The target is the ATP-dependent Clp protease adapter protein ClpS from Cyanophyceae.

Target sequence: MAVDTIKSRSTSTVRKPAPRYRVLLHNDDFNSMEYVVESLMKVVPSLSMPQAVNVMMQAHVSEVGVVIVCAQEHAEFYCEGLKGKGLTSSIEPEE

Starting minibinder sequence: ELKEIVIKYFFKLFKNDPDYEEIKKILIKALEKADDDEEDPELIKLKKFFERLYKKYVEKIKNQ

Backbone model:
Amino acid sequence: MAVDTIKSRSTSTVRKPAPRYRVLLHNDDFNSMEYVVESLMKVVPSLSMPQAVNVMMQAHVSEVGVVIVCAQEHAEFYCEGLKGKGLTSSIEPEE
Amino acid sequence: ELKEIVIKYFFKLFKNDPDYEEIKKILIKALEKADDDEEDPELIKLKKFFERLYKKYVEKIKNQ
């Protein structure tokens, strides 16, 4: 079924024409797991507690977790916010 | 022992969460890397984290 719904605007968070970026969280041996989860939720308020735990565990076990995918300006903002909390973060294009 | 406690709190917290299977896979990887030593620092860290997280969730449920 190809598709369609009504208008793309309602089904997706991609309303912006700009390319999308992944915000990454890297493993952190210094900060507690609780601090990392709290920092994620404070910097990226759209993350739920289960989502923040998933991201933290990805970074802990696999060296990197994907925090969120969003427009470049937001990704840079979140990345800087995470760094301001003492975490290691970067961004990369979704492609 | 410690692995069982971690798994118990994890299950109680996430059993109905849409991301349960994804988080479970990651937790299993972490537990496989841990020694069977009851004093393994990683197991103690995981236990404390999930135990504290569970207390937070129980308090939220109690307020309903």

Every structure and every change in binding described here is a computed prediction, and none has been measured.

Q: In the binder's third helix, E42 hydrogen-bonds to target H60 and L53 rests against target M49. Does E42A+L53W favour or disfavour binding, with the starting design as the reference?

A: It strongly disfavours predicted binding, and the reference stays. The variant cannot be placed reliably on the target. Alanine cannot make the side-chain hydrogen bond, and tryptophan may be too bulky beside M49, but either mutation could be responsible.

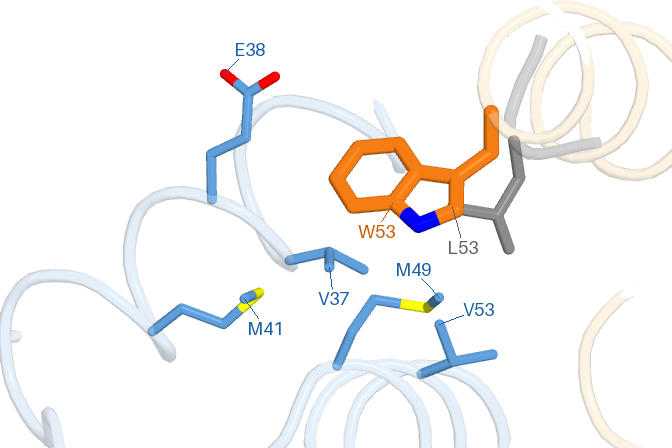
The L53W site, with the old side chain in gray, the new one in orange and target V37, E38, M41, M49 and V53 in blue. Each close-up shows one of several predicted models, with close polar atoms joined by dashes; the text counts only contacts that most of the models share.

Q: Binder A30, in the second helix, grazes target M57 and V61, while K45, in the third, lies against target M33. How is binding affected by A30G+K45I?

A: Very negatively, in the prediction, and no dependable bound arrangement emerges. Glycine may loosen the second helix, and branched isoleucine may fit against M33 less well than lysine's long, flexible chain.

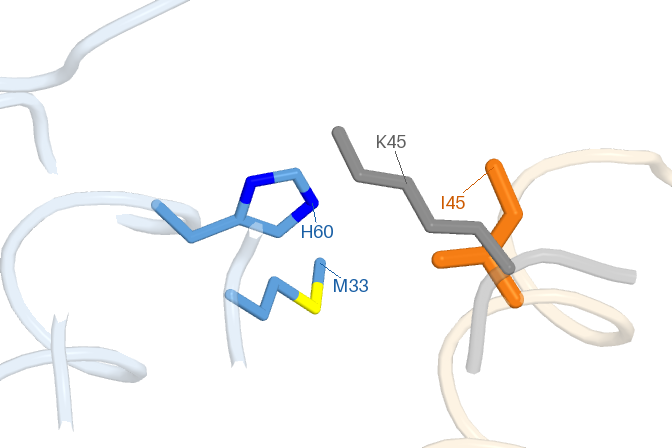
The K45I site with target M33 and H60.

Q: Binder I26, in the second helix, contacts target M57, Q58 and V61. F49, in the third, nestles among target M33, E34, V37, V53 and M56. Does I26M+F49S gain or lose affinity compared with the reference?

A: It loses a great deal of predicted affinity, and its position on the target is uncertain. Small, polar serine probably leaves the largely hydrophobic site of the phenylalanine ring unfilled, though methionine may contribute to the loss.

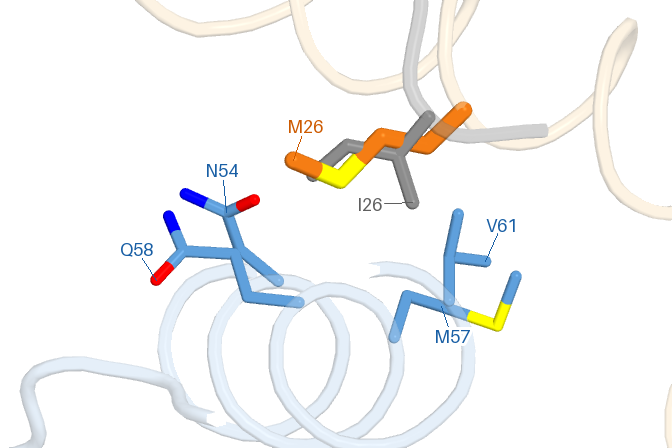
I26M, overlaid on the reference's pose, near target N54, M57, Q58 and V61.

Q: On the binder's third helix, E42 hydrogen-bonds to target H60, and L46 sits against target M33 and M57. Does binding survive E42Q+L46K intact?

A: No, it is predicted to weaken sharply, with no trustworthy model of the complex. Burying a charged lysine between methionines is likely to be costly. Glutamine can still form hydrogen bonds in principle, but its effect is not seen separately.

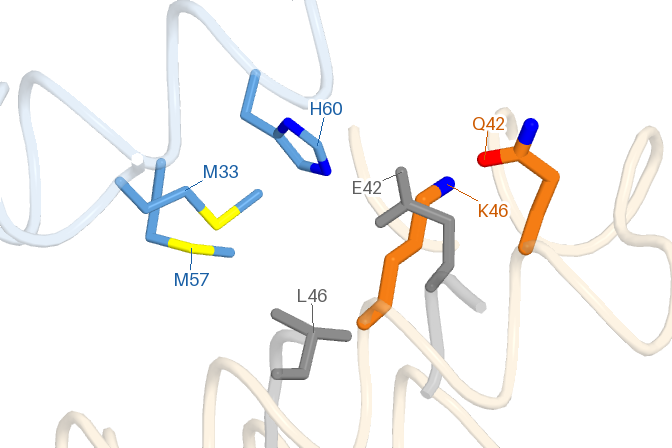
L46K and E42Q beside target M33, M57 and H60.

Q: In the binder's second helix, I26 leans on target M57, Q58 and V61, while L27 only brushes M57. Which word fits the binding of I26L+L27P: stronger or weaker?

A: Weaker, by a wide computed margin, and the variant finds no clear seat on the target. Proline lacks the backbone NH that a helix needs, so distortion of the second helix is a plausible cause.

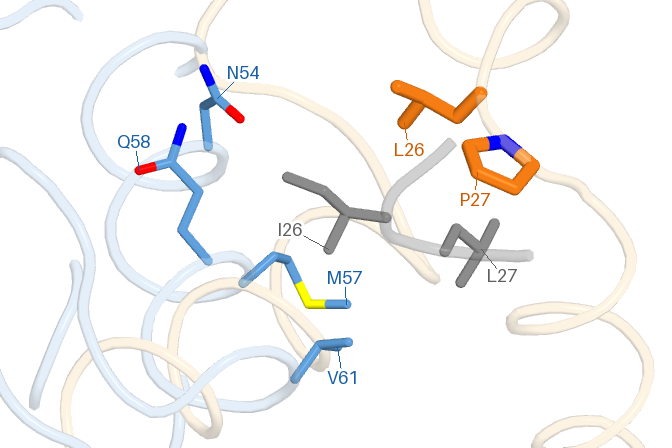
I26L and L27P, superimposed on the reference's pose, with target N54, M57, Q58 and V61.

Q: Binder E22, in the second helix, touches and hydrogen-bonds to target N54, and F49 fills the patch around target M33, V37 and V53. Does E22N+F49V favour or disfavour binding?

A: It heavily disfavours modelled binding, and the new contacts cannot be read with confidence. Valine is hydrophobic but much shorter than phenylalanine. Together with the serine variant, this suggests that position 49 needs size, although both variants carry another mutation.

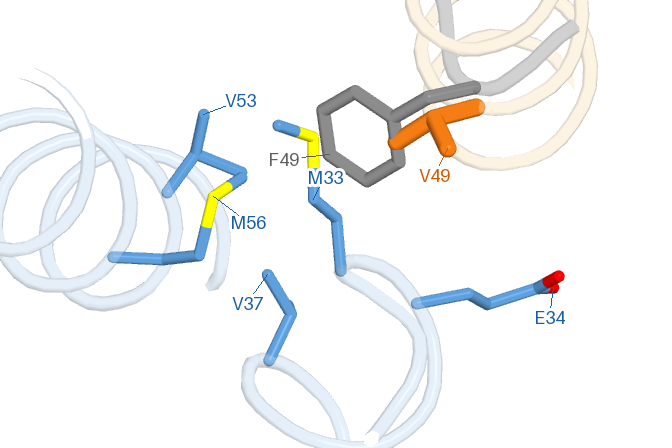
F49V among target M33, E34, V37, V53 and M56.

Q: Binder E22 hydrogen-bonds to target N54, and I26, a helical turn away, contacts target M57, Q58 and V61. How is binding affected by E22S+I26N?

A: Positively, according to the prediction, and this variant becomes the reference. S22 keeps the hydrogen bond to N54 with less packing. N26 adds its own bond to N54 while still reaching M57, Q58 and V61. The gain probably comes from giving the target's amide another polar partner while keeping the neighbouring surface covered.

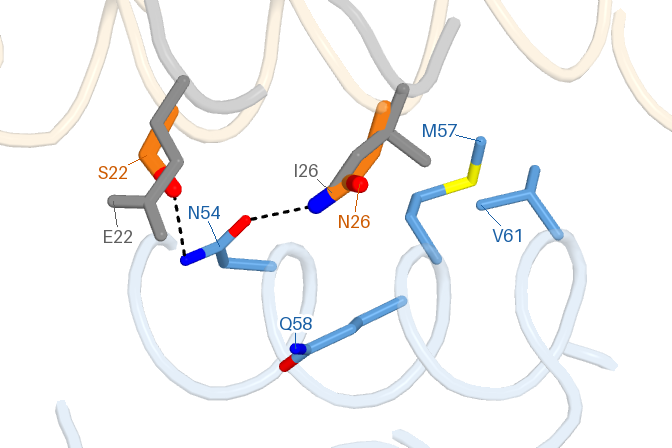
I26N and E22S with target N54, M57, Q58 and V61.

Q: Binder L13, in the first helix, skims target M49, and A30 now lightly touches target M57, H60 and V61. Does L13V+A30L gain or lose affinity against the new reference?

A: It loses predicted affinity. V13 remains marginal, and L30 presses more fully on M57, H60 and V61. Elsewhere, however, binder S22 loses its bond to target N54, N26 leaves target V61, and L46 leaves target M57. The larger residue at 30 may prop the surfaces apart.

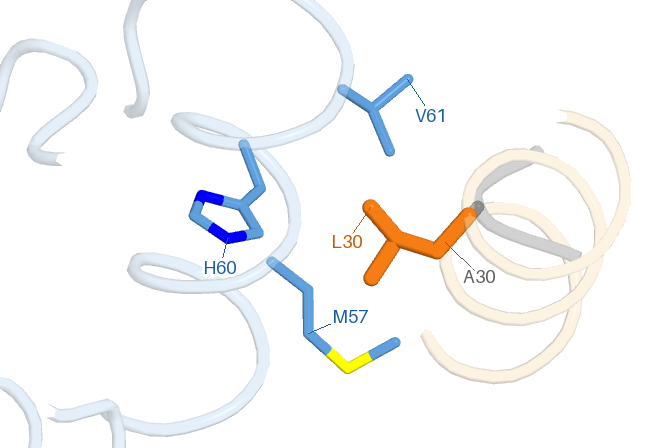
A30L facing target M57, H60 and V61.

Q: Binder L13 makes only glancing contact with target M49, whereas L46 is seated on target M33 and M57. Does binding survive L13M+L46W intact?

A: No, computed binding weakens greatly. M13 has no lasting target contact. W46 keeps leucine's partners and adds target M56 and H60, and binder F50 now meets target M57. These added contacts do not explain the loss, though accommodating so large a ring may strain the fit.

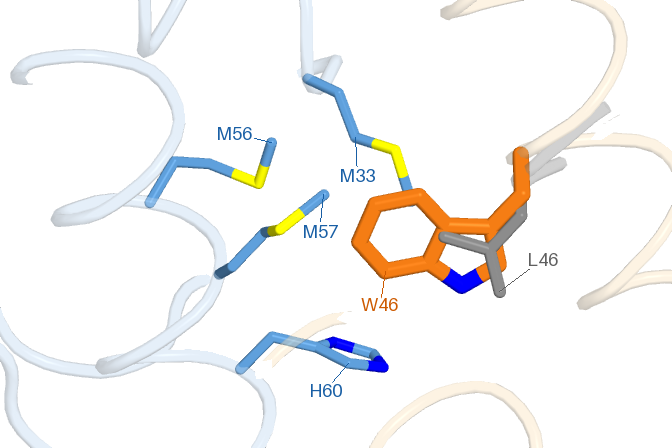
L46W with target M33, M56, M57 and H60.

Q: Binder D19, in the loop before the second helix, just reaches target Q51, and A30 grazes target M57, H60 and V61. Is the binding of D19Q+A30Y stronger or weaker?

A: Weaker, as modelled. Q19 brushes target Q51 and N54, Y30 settles on M57, H60 and V61, and binder K33 packs against V61. Yet the third helix loses the bond from E42 to target H60, along with the packing of K45 on target M33 and L46 on target M57. As with leucine, bulk at 30 seems to displace its neighbours.

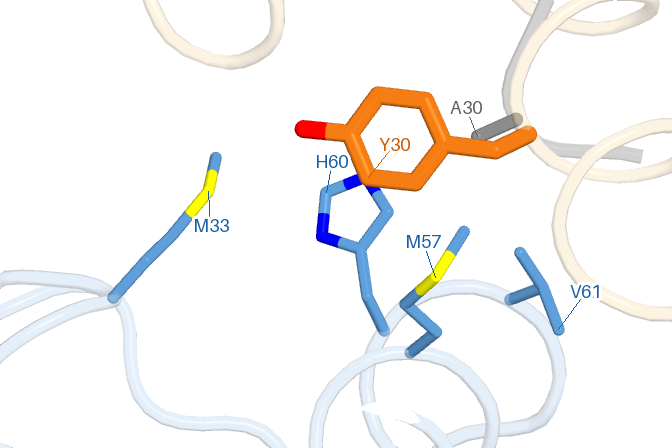
A30Y near target M33, M57, H60 and V61.

Q: Binder K33, in the second helix, lightly touches target V61, and K56, in the third, forms a salt bridge with target E38. Does K33V+K56Y favour or disfavour binding?

A: It disfavours predicted binding. Neither new residue stays in contact with the target. Losing the charge pair with E38 is the likeliest reason, since neutral tyrosine cannot replace it.

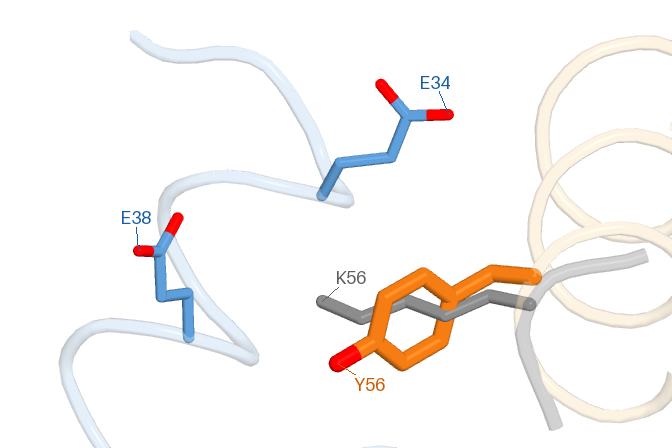
K56Y with target E34 and E38.

Q: Binder F14, in the first helix, covers target M49, P50 and V53. N26 hydrogen-bonds to target N54 and contacts M57, Q58 and V61. How is binding affected by F14M+N26V?

A: Negatively, with a large predicted loss. M14 retains the same partners, but V26 keeps only M57 and Q58. The missing hydrogen bond and V61 contact probably matter, and flexible methionine may also be a poor substitute for a flat ring.

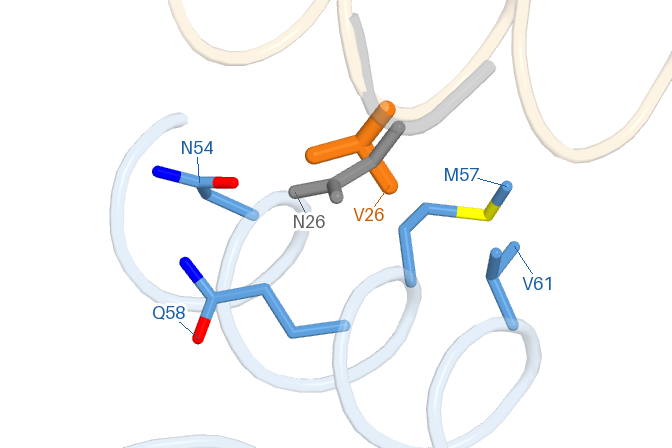
N26V beside target N54, M57, Q58 and V61.

Q: Binder F14 lies over target M49, P50 and V53, and S22 hydrogen-bonds to target N54. Does F14L+S22Y gain or lose affinity relative to the reference?

A: It is expected to lose much of its affinity, and no convincing bound structure is found. Leucine may cover the hydrophobic patch less fully, or tyrosine may crowd the space beside N54.

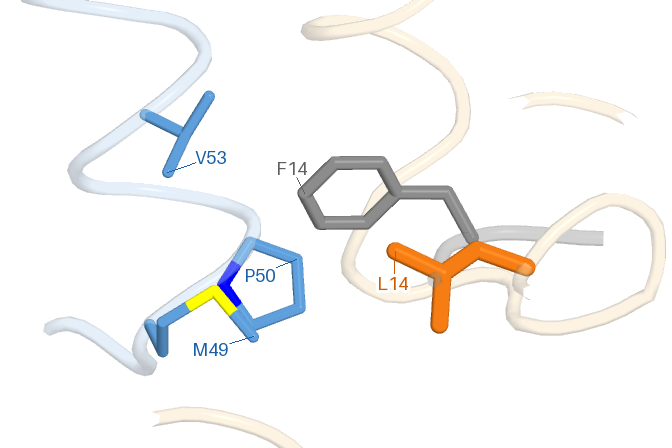
F14L, laid over the reference's pose, with target M49, P50 and V53.

Q: Binder I23, in the second helix, contacts target P50 and N54, while Y57, in the third, rests on target M49. Does binding survive I23L+Y57H intact?

A: Yes, and it is predicted to improve, so both mutations join the reference. L23 keeps N54 and trades P50 for target V53, while H57 makes no persistent target contact. Leucine branches farther from the backbone and favours helices more than isoleucine does, which may improve the fit, but neither mutation can be credited alone.

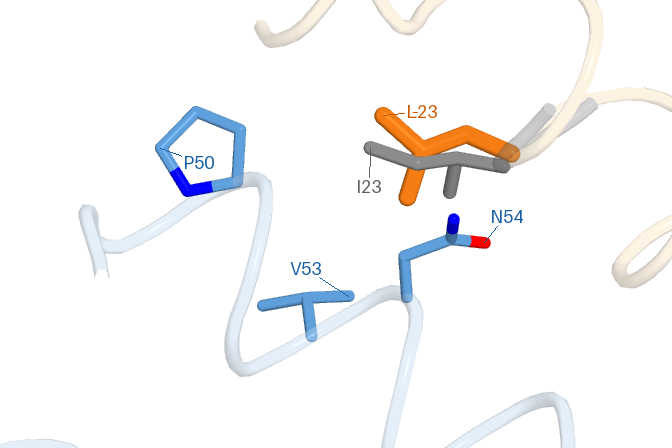
I23L with target P50, V53 and N54.

Q: Binder L27 brushes target M57, and R52, in the third helix, forms a salt bridge with target E34. Which describes the binding of L27F+R52K: stronger or weaker?

A: Weaker, in the computed comparison. F27 still only brushes M57, and K52 keeps the salt bridge while also packing against E34. Binder K33 gains a hydrogen bond to the backbone of target H60, and K56 a salt bridge to E34. The contacts offer no clear reason for the decline.

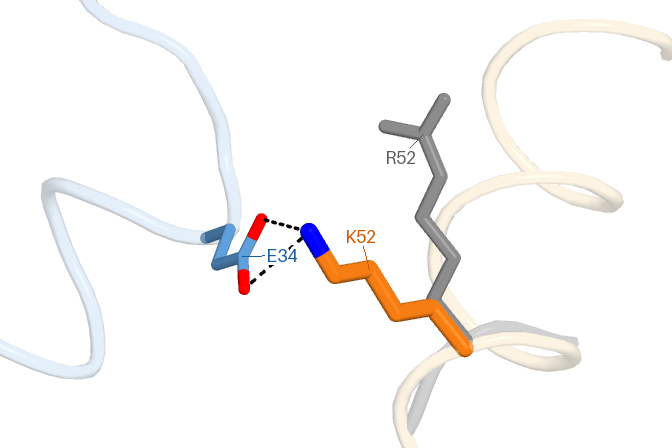
R52K opposite target E34.

Q: Binder N26 hydrogen-bonds to target N54 and lies along M57, Q58 and V61, while binder K56 pairs with target E38. Does N26T+K56H favour or disfavour binding?

A: It greatly disfavours predicted binding. T26 keeps the hydrogen bond, M57 and Q58 but misses V61, and H56 loses the salt bridge. New packing by binder L23, K33 and F50, on target P50, V61 and V53 respectively, does not compensate. Threonine's shorter reach and the lost charge pair may both count.

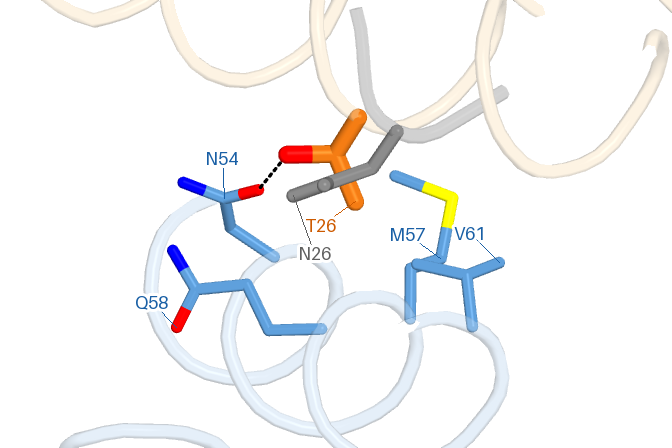
N26T near target N54, M57, Q58 and V61.

Q: Binder L2, in the first helix, has no regular target contact, whereas N26 bonds to target N54 and touches M57, Q58 and V61. Does L2I+N26I gain or lose affinity compared with the reference?

A: It loses modelled affinity. I2 also stays off the target, and I26 keeps the packing but cannot make the hydrogen bond. Because position 2 lies outside the interface, this is the clearest sign that the bond to N54 helps.

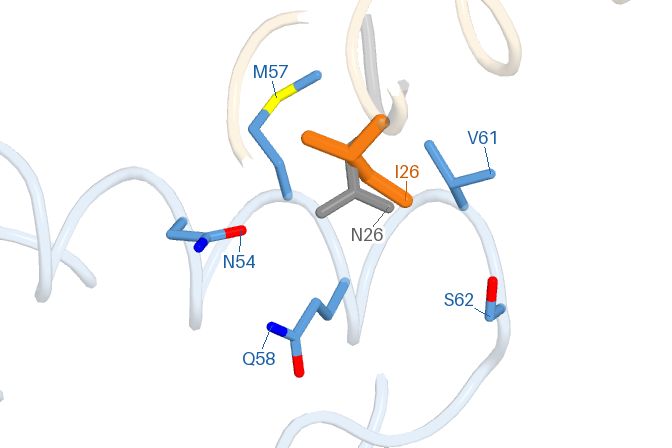
N26I with target N54, M57, Q58, V61 and S62.

The best design overall carries E22S+I23L+I26N+Y57H. It is predicted to bind far better than the starting design, and its interface is modelled with confidence.

Final sequence: ELKEIVIKYFFKLFKNDPDYESLKKNLIKALEKADDDEEDPELIKLKKFFERLYKKHVEKIKNQ

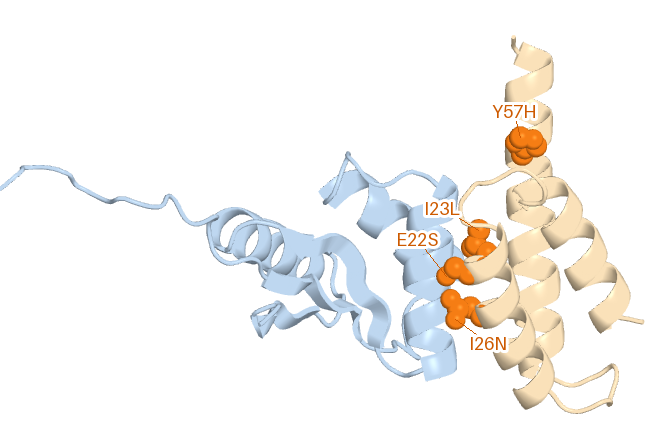
The whole final complex, with the target in pale blue, the binder in pale orange and the side chains that differ from the start as orange spheres.

For this target, the predictions favour a hydrophobic centre of well-matched size. Binder F49 supplies a large ring for target M33, V37, V53 and M56, and L46 spans target M33 and M57. Binder F14 and L53 cover target M49, and L23 meets target V53 and N54. Around this centre they favour specific polar partners: a small hydrogen-bonding residue at binder position 22 for target N54, and asparagine at 26, which bonds to N54 while reaching target V61. Binder E42 serves target H60, and positive side chains at 52 and 56 pair with target E34 and E38.

Since the mutations come in pairs, the cautions about single binder positions are inferences. The predictions argue against shrinking F49, replacing the ring at 14, putting charge or great bulk at 46, exchanging A30 for glycine or a large residue, placing proline in the second helix, and removing the charge at 56. Added contacts alone are a poor guide, as several variants that make new ones are predicted to bind less well.